Walking a nanobody across the surface of a GumP-like protein

The target is a GumP-like protein, and the sequence used here may be only one domain of it. The binder is a nanobody, a single antibody domain that reaches its target mainly through three loops, CDR1, CDR2 and CDR3. Nothing here was tested at the bench: the structures and every effect on binding are a model's predictions.

Target sequence: MCPVCAPLFGQRGWKAEIVCHCLLVETDRGLVLIDTGFGLQDYLHMQQRLGSLIKRLGKIEPNLEFSAIQQIQKLGFHPKDIQHIFVTHLDFDHAGGISDFPHATVHVLATEYNAAQLPNFKGKLRYRTNQYKQHRYWNFVEYQQGEKWFNLEKVKGFPLFQDEILMVPLLGHSAGHCGIAIKQQNQWLLFCGDAYYSHLELNPANKLRSLSLLEKTFAEDNEKRLINLKKLQHLAQHEPTIEIICAHDPHELRRYQT

Starting nanobody: QVQLVESGGGLVQAGDSLRLSCAASGLTFDNYIMGWFRQAPGREREFVASISWAGDSTYGTDSVKGRFAISRDNAKNTMYLQMNSLKPEDTAVYYCAAGYTANFRRGSAYWGQGTQVTVSS

The two are predicted to dock like this:
């Protein structure tokens, strides 16, 4: 498994650094990308694609090398070999690279896609549908008939991948937010997207007040977010066969960079 | 400057007991799930036991269940492995590990240098 990282902010001193992780997964059925970060068109046309407020307040520095497609090419893979993309959700810092892979099928929870198409006030702040308005190949996943997986509910498998890739509803941050679980040799990697932002949150004794306030501010449903965080904290404590990572913690990425 | 230092290893006879210690420094000890791993010559490092942040949950691999007991003292920044009814198959270098979750492959898990345990028949 080869992670792809697209930092959201490059900062030094006492300011926080925010990054967005993408995962490139090599399977028996070919290459799979999990989340897309910012895409080439986001970096080239940031104000047009994301808006001036996001560009100013986010302090996002354009760098095409951070795009998933260029990092995939740097690793020696051909972008057309990525036939499947799984997204945790459609926030603008996760969906920007969809336009770089026009041939790929994008798998997303149907609830998330619907929220992006008919957004409420918070949705208008998080979604930028120009990032994927011309994309042709979608799988809108309905999860109500899903199965239990450990302590998580309504989990959907994918027979094409021998159920070794799962979409795991982790609602709250956005209306249809999910994690992506990948099975490797009787172990699992659970990529949690924005269900948490720091590895320290996985210990319930840690109180990260400023981070928790930020997460509450962005959350569509903070009560659901906290219920799912508690479930992830349980997995972190009790399930040695599950590796847990999120989209934005650079500490977790270091393991895959060496 | 995170350091995990194992001690208490040695040469013993089958059926004997040993108590291993892992002294931790340079970290906030109670933020970490602690674990013991072992590696016999020519074999891959294998999980032995782990203990939650507060010490209220433990997990041990089947081959040591009932014989080994893991514990921790957060006031002393120290983890222990009580090894009873030792068998020659328990011969290995024992390593202390500190991780943020029960899966020690995640993130920046820290490892000690190891202590040798040799069980003669």

Residues are numbered sequentially along each chain. In the starting model, the nanobody sits on a patch built from target helix residues His199, Leu200, Leu202, Ala236 and Gln237, the loop residues Asn203, Pro204 and Pro240, and the strand residues Gln187, Ile242 and Glu243, with His251 and Arg255 at one side. Binder Trp53 in CDR2 covers Leu202, Asn203, Pro204 and Gln237, while CDR3 supplies most of the other contacts. Each trial below changes two binder residues in the working design, the best one so far.

Trial 1 makes the substitutions Gly107Gln and Tyr110Asp, both in CDR3. Gly107 only just reaches target His251 and Arg255, and Tyr110 has no steady contact. Computed binding goes up, so this pair enters the working design. Gln107 still merely grazes Arg255 and Asp110 touches nothing steadily, but binder Asn31 gains a hydrogen bond to target Asn206, and binder Arg105 no longer crowds the like-charged Arg255. Relief of that repulsion may contribute, though the two substitutions cannot be separated.

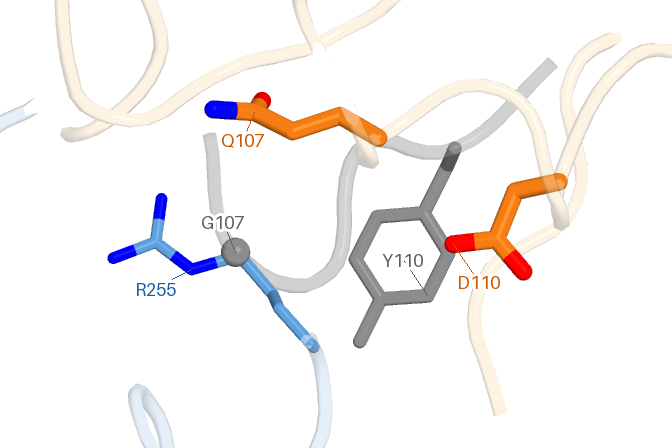
Gly107Gln and Tyr110Asp near target Arg255, with the old side chains in gray, the new ones in orange and the target in blue; the old binder is laid onto the new pose. Dashes in these pictures mark polar contacts in a single prediction; the text counts only contacts that most of the models share.

Trial 2 pairs Asn31Asp in CDR1 with Phe104Arg in CDR3. Asn31 packs against target Leu200 and hydrogen-bonds to Asn206; Phe104 has no steady contact. The modelled interaction gets much weaker, and the working design stays as it was. The model finds no reliable placement for this variant, so there are no new contacts to read. One possible reason is that Arg104 adds positive charge beside binder Arg105 and Arg106, close to target Arg255.

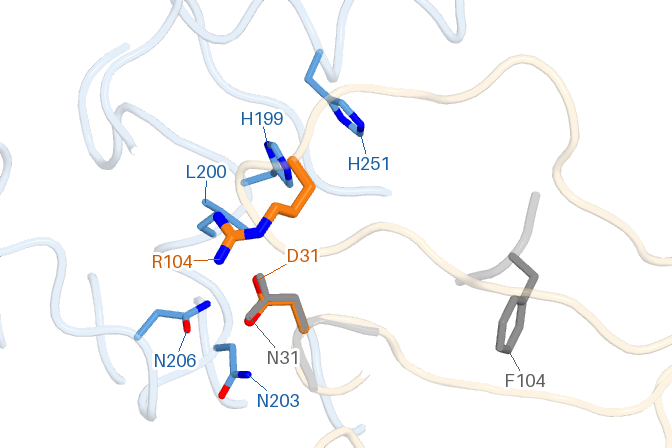
Asn31Asp and Phe104Arg, with the variant laid onto the earlier design's pose, near target His199, Leu200, Asn203, Asn206 and His251.

Trial 3 combines Asp30Ser in CDR1 with Phe104Arg. Asp30 hydrogen-bonds to target Asn203 through its backbone, and Phe104 is again without a steady partner. Computed binding goes down sharply, and the pair is dropped. No dependable pose emerges. Serine has a backbone too, so the lost contact at position 30 offers no obvious cause; crowded positive charge around position 104 remains a possible one.

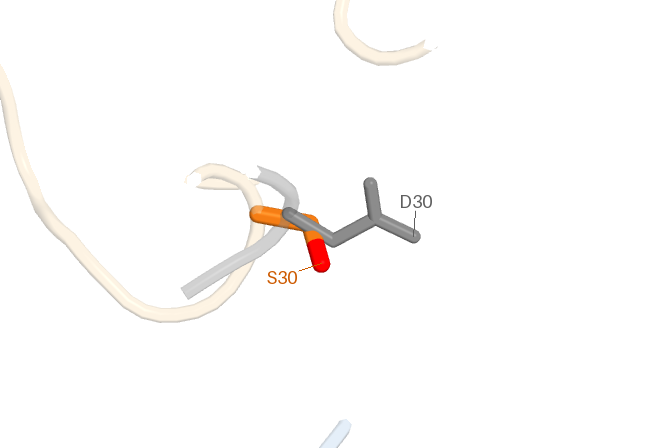
Asp30Ser in CDR1, where no target residue lies close enough to be drawn.

In trial 4 the substitutions are Phe104Arg and Arg106His, at two CDR3 positions that have no steady target contact. The result is a large fall in computed binding, leaving the working design unchanged. Once more the model cannot settle the complex. Arg104 would still stand directly beside Arg105, which fits the idea of charge crowding. Three trials now share Phe104Arg, but none tests it alone.

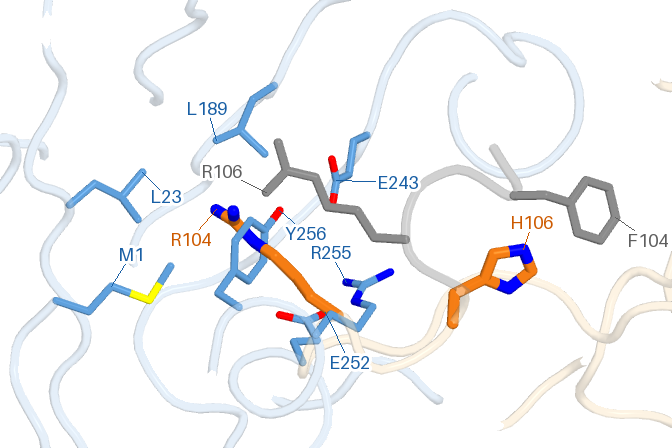
Phe104Arg and Arg106His, with the variant laid onto the earlier design's pose, near target Glu243, Glu252, Arg255 and Tyr256.

Trial 5 turns to CDR1 with Asn31Thr and Ile33Tyr. Asn31 has its packing on target Leu200 and its hydrogen bond to Asn206, while Ile33 lightly brushes Ala236 and Gln237. The modelled interaction gets far weaker, and neither substitution is kept. The predicted placement is too uncertain to interpret. Tyrosine is much bulkier than isoleucine, so it may not fit at position 33, but the threonine could equally be at fault.

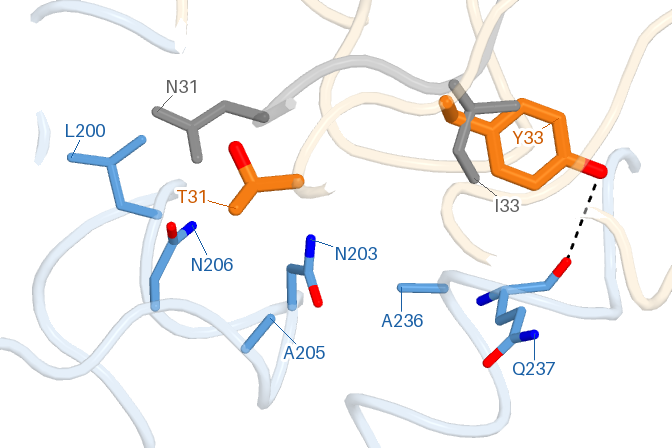
Asn31Thr and Ile33Tyr near target Leu200, Asn203, Asn206, Ala236 and Gln237.

Trial 6 makes Asp30Ser again, this time with Asn103Ala in CDR3. Asp30 offers its backbone hydrogen bond to target Asn203. The Asn103 side chain hydrogen-bonds to Gln187 and to the backbone of Pro240, and packs against Pro240, Ile242 and Glu243. Computed binding goes up, and both substitutions join the working design. Ser30 keeps the backbone bond, Ala103 packs only against Glu243, and the whole pose shifts. The listed contacts do not explain the gain, since position 103 loses more than it acquires.

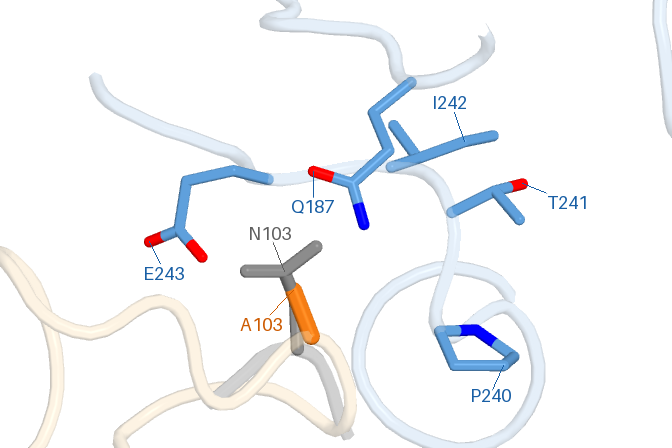
Asn103Ala near target Gln187, Pro240, Thr241, Ile242 and Glu243.

Trial 7 tries Thr101Val and Gln107Gly in CDR3. In the shifted pose, Thr101 packs against target Ala236 and hydrogen-bonds to Glu243; Gln107 makes slight contact with Arg255 and Tyr256. Computed binding drops by a large margin, so the working design stands. The variant has no trustworthy pose. Valine is close to threonine in size but its side chain cannot hydrogen-bond, which may matter here, although the return to glycine at 107 could also contribute.

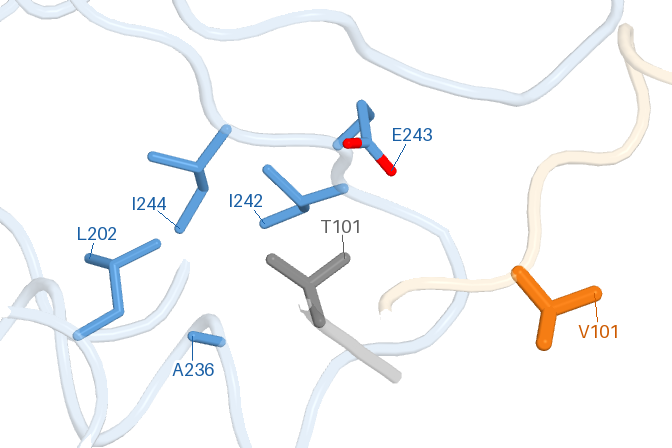
Thr101Val, with the variant laid onto the earlier design's pose, near target Leu202, Ala236, Ile242 and Glu243.

Trial 8 joins Trp53Ser in CDR2 to Ala109Ile in CDR3. Trp53 spreads over target Leu202, Asn203, Pro204, Ala236 and Gln237, whereas Ala109 scarcely meets Arg255. The modelled interaction gets much weaker, and the pair is set aside. The model gives no firm arrangement of the complex. A likely reason is that serine is too small to cover the surface tryptophan occupies, though Ala109Ile is not cleared.

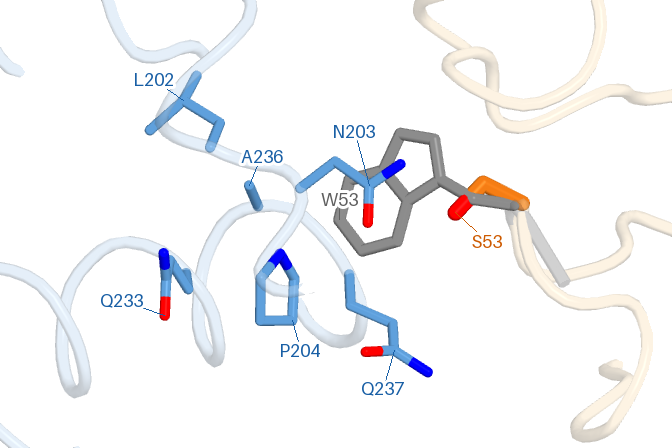
Trp53Ser, with the variant laid onto the earlier design's pose, near target Leu202, Asn203, Pro204, Ala236 and Gln237.

Trial 9 substitutes two neighbors in CDR3, Phe104Arg and Arg105Leu. Phe104 has no steady contact, while Arg105 packs against target Gln187 and Glu243 and its side chain hydrogen-bonds to the backbones of Trp188 and Thr241. The modelled interaction gets far stronger, and the pair becomes part of the working design. Arg104 forms a salt bridge with Glu243, and its side chain hydrogen-bonds to the backbone of Glu252 and packs there; Leu105 has no steady contact. The pose shifts again: binder Ile33 packs on Gln237, Tyr59 hydrogen-bonds to His238 and Ala102 packs on Pro240. Opposite charges plausibly favor Arg104 here, with one fewer arginine beside it, but the pair's effects are not isolated.

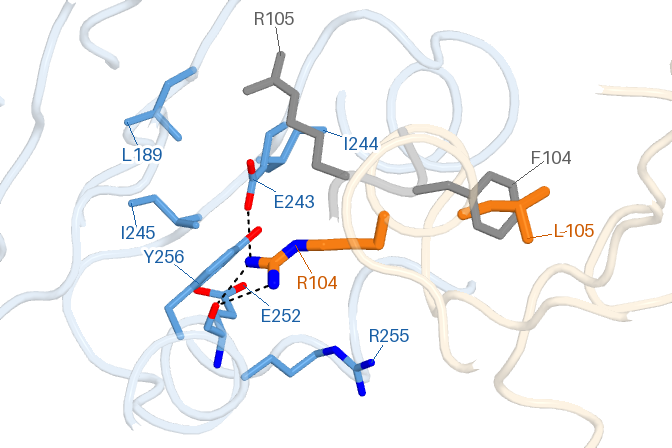
Phe104Arg and Arg105Leu near target Glu243, Glu252, Arg255 and Tyr256.

Trial 10 introduces Ser52His in CDR2 and Arg106Ile in CDR3. Ser52 packs against target Gln237, and Arg106 against Pro240. Computed binding goes down by a wide margin; the working design is unchanged. His52 hydrogen-bonds to Gln237 and packs on it and on His238, Ile106 stays on Pro240, and binder Ser108 gains a hydrogen bond to Arg255. Binder Ile33, however, leaves Gln237. The larger histidine may disturb its surroundings, a reminder that added contacts need not mean better predicted binding.

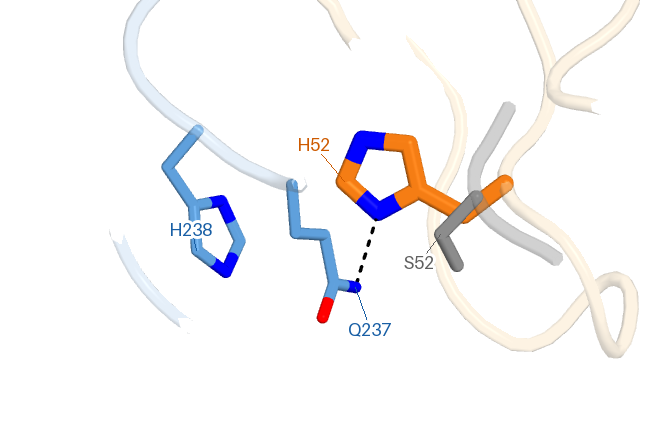
Ser52His near target Gln237 and His238.

Trial 11 brings Trp53Thr together with Ala103Lys. Trp53 covers the same five target residues as before, and Ala103 packs against Pro240 and Glu243. The modelled interaction gets much weaker, so neither is adopted. Thr53 hydrogen-bonds to Asn203 and Gln237 but no longer touches Leu202, Pro204 or Ala236. Lys103 packs along Pro240, Thr241, Ile242 and Glu243, Asn31 bonds to Asn203, and Ala102 reaches His238, while Ser52 loses Gln237. The loss of a broad aromatic surface is a plausible reason.

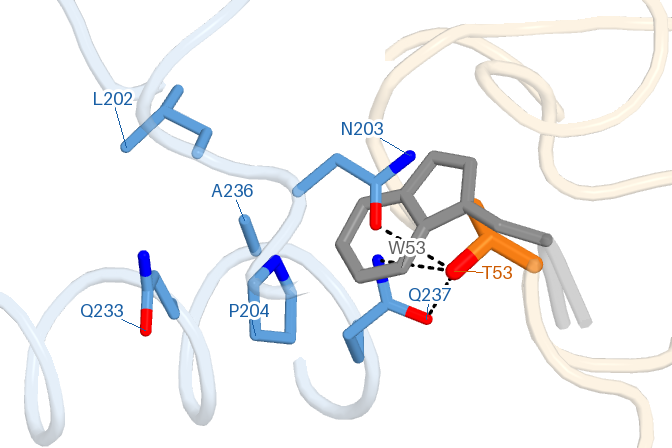
Trp53Thr near target Leu202, Asn203, Pro204, Ala236 and Gln237.

Trial 12 tests Tyr100His and Ala102Thr in CDR3. Tyr100 packs between target His199 and His251; Ala102 shares a backbone-to-backbone hydrogen bond with Ala236 and packs on Pro240. Computed binding goes down, plainly though not drastically, and the working design holds. His100 keeps only His199. Thr102 retains the backbone bond and spreads over Gln237, His238, Glu239 and Pro240, but Ile33 loses Gln237 and Tyr59 loses its bond to His238. The smaller ring of histidine may cover less than tyrosine does, though Thr102 may share the cost.

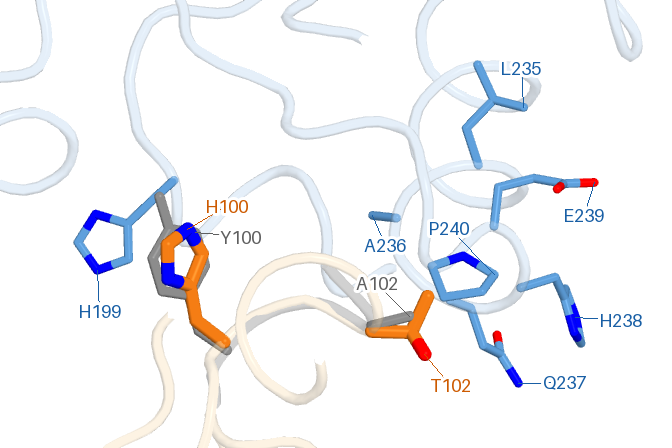
Tyr100His and Ala102Thr near target His199, Ala236, Gln237, His238 and Pro240.

Trial 13 places Gln107Ile and Ala109Trp in CDR3. Gln107 now hydrogen-bonds to target Gln187, and Ala109 has no steady contact. A steep drop in computed binding follows, and the pair is not carried forward. The model loses any clear placement. Isoleucine's side chain cannot hydrogen-bond and tryptophan is far larger than alanine; either could be responsible.

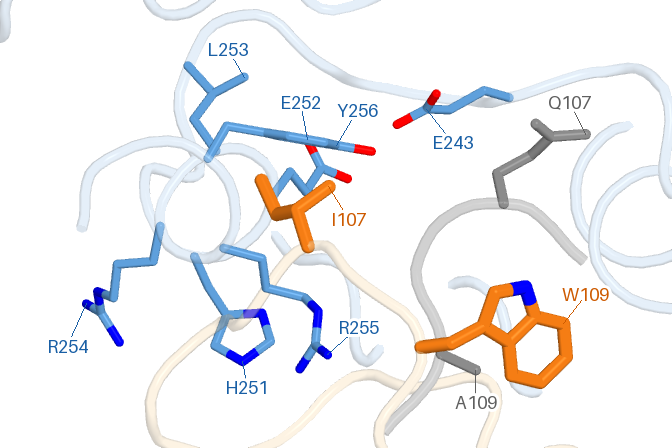
Gln107Ile and Ala109Trp, with the variant laid onto the earlier design's pose, near target Glu243, His251, Glu252, Arg255 and Tyr256.

Trial 14 returns to Trp53Ser, now beside Gln107His. Trp53 has its wide contact with the Leu202 to Pro204 stretch, Ala236 and Gln237, and Gln107 its bond to Gln187. The modelled interaction becomes far weaker, and the working design remains. Ser53 hydrogen-bonds to Asn203 and Gln237, and His107 to Gln187 and the backbone of Pro240. Yet Ser52 loses Gln237, and Arg104 comes near the like-charged Arg255. The new polar contacts probably do not replace the aromatic cover.

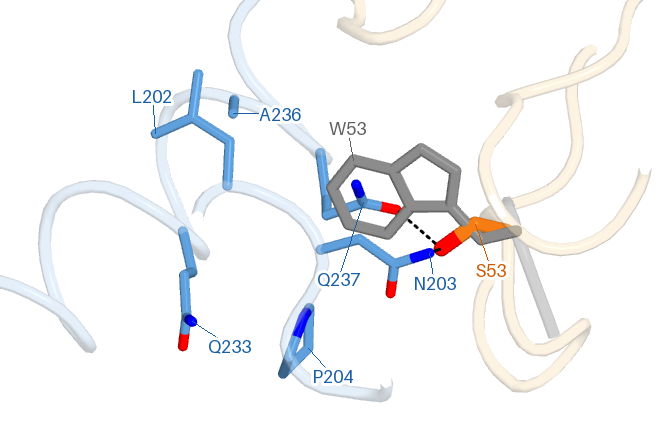
Trp53Ser near target Leu202, Asn203, Pro204, Ala236 and Gln237.

Trial 15 pairs Ser52His with Arg104His. Ser52 packs on target Gln237; Arg104 holds its salt bridge to Glu243 and its contacts with Glu252. Computed binding goes down heavily, so both are left out. No pose can be relied on. Histidine is shorter than arginine and less reliably charged, which may cost the link to Glu243, but Ser52His also accompanied a large loss in trial 10.

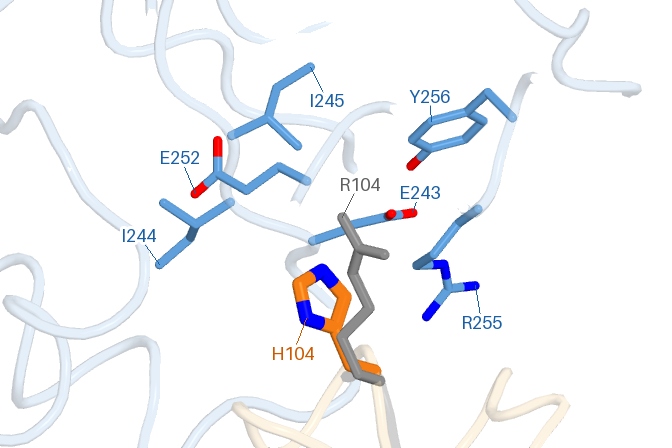
Arg104His near target Glu243, Glu252, Arg255 and Tyr256.

Trial 16 makes Thr101Asn and Ala109Ser. Thr101 packs on target Ala236, and Ala109 has no steady partner. The modelled interaction gets weaker, by a clear but not extreme amount, and the working design is kept. Asn101 still packs on Ala236, Ser109 still touches nothing steadily, and Gln107 newly packs on Arg255. These contacts do not explain the decline.

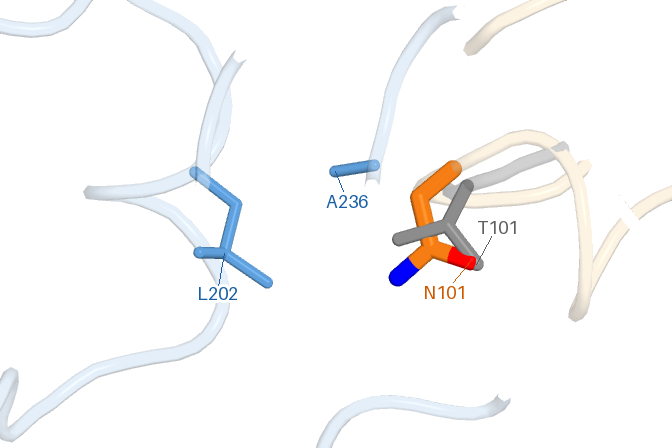
Thr101Asn near target Leu202 and Ala236.

Trial 17 consists of Ser30Asp and Arg104Phe, which restore the starting residues at both positions. Ser30 gives its backbone hydrogen bond to target Asn203, and Arg104 engages Glu243 and Glu252. Computed binding goes down, again plainly, and the working design does not change. Asp30 keeps the backbone bond and Ser108 gains one to Arg255, but Phe104 only packs on Glu243. Losing the opposite-charge pairing is a likely reason, although Ser30Asp may play a part.

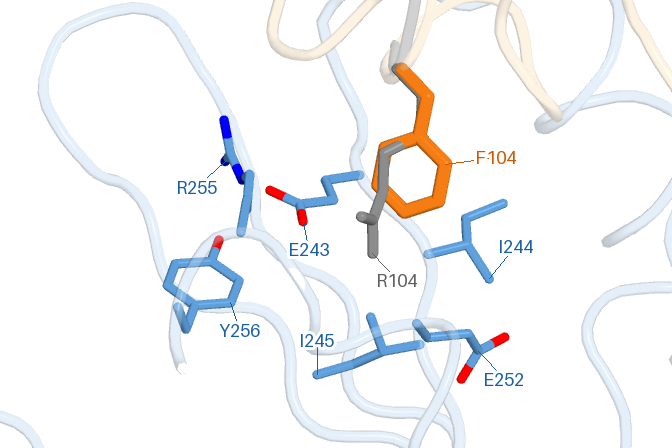
Arg104Phe near target Glu243, Glu252, Arg255 and Tyr256.

The best design overall is the one reached in trial 9, with computed binding far above the starting point. It carries Asp30Ser, Asn103Ala, Phe104Arg, Arg105Leu, Gly107Gln and Tyr110Asp.

Final nanobody: QVQLVESGGGLVQAGDSLRLSCAASGLTFSNYIMGWFRQAPGREREFVASISWAGDSTYGTDSVKGRFAISRDNAKNTMYLQMNSLKPEDTAVYYCAAGYTAARLRQSADWGQGTQVTVSS

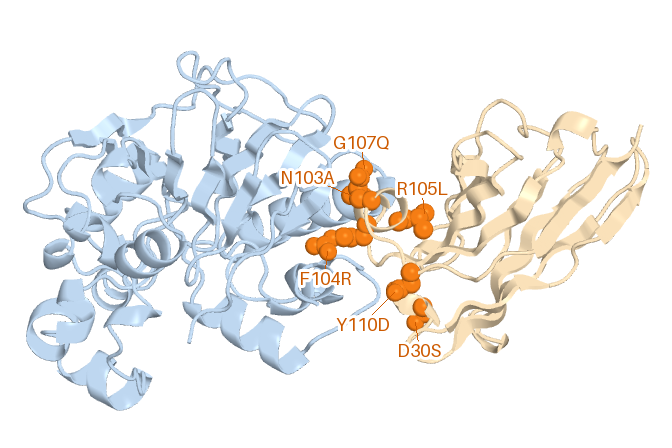
The whole final complex, with the target in pale blue, the binder in pale orange and the side chains that differ from the start as orange spheres.

What does this target want from a binder? The predictions favor a broad aromatic residue at position 53, lying over Leu202, Asn203, Pro204, Ala236 and Gln237. Serine and threonine there always came with large predicted losses, even when they formed hydrogen bonds, though each had a companion substitution. At position 104 they favor a long, positively charged side chain facing Glu243 and Glu252, with leucine rather than arginine at 105. Arginine at 104 fared badly while Arg105 was present, but other residues also differed, so that dependence is an inference.

Around these two anchors, the predictions favor tyrosine at 100 against His199 and His251, threonine at 101 against Ala236, and glutamine at 107 bonded to Gln187. Small residues suit positions 52, 102 and 103, and the compact isoleucine suits 33. Asparagine at 31 can pack on Leu200 and bond to Asn206, while position 30 contributes through its backbone. The substitutions to avoid are small residues in place of Trp53, histidine at 52, and neutral or shorter side chains at 104. Changes at 109 also never helped, even though alanine there makes no steady contact in the final model. Because substitutions were always made in pairs, these remain preferences to test singly, not settled rules.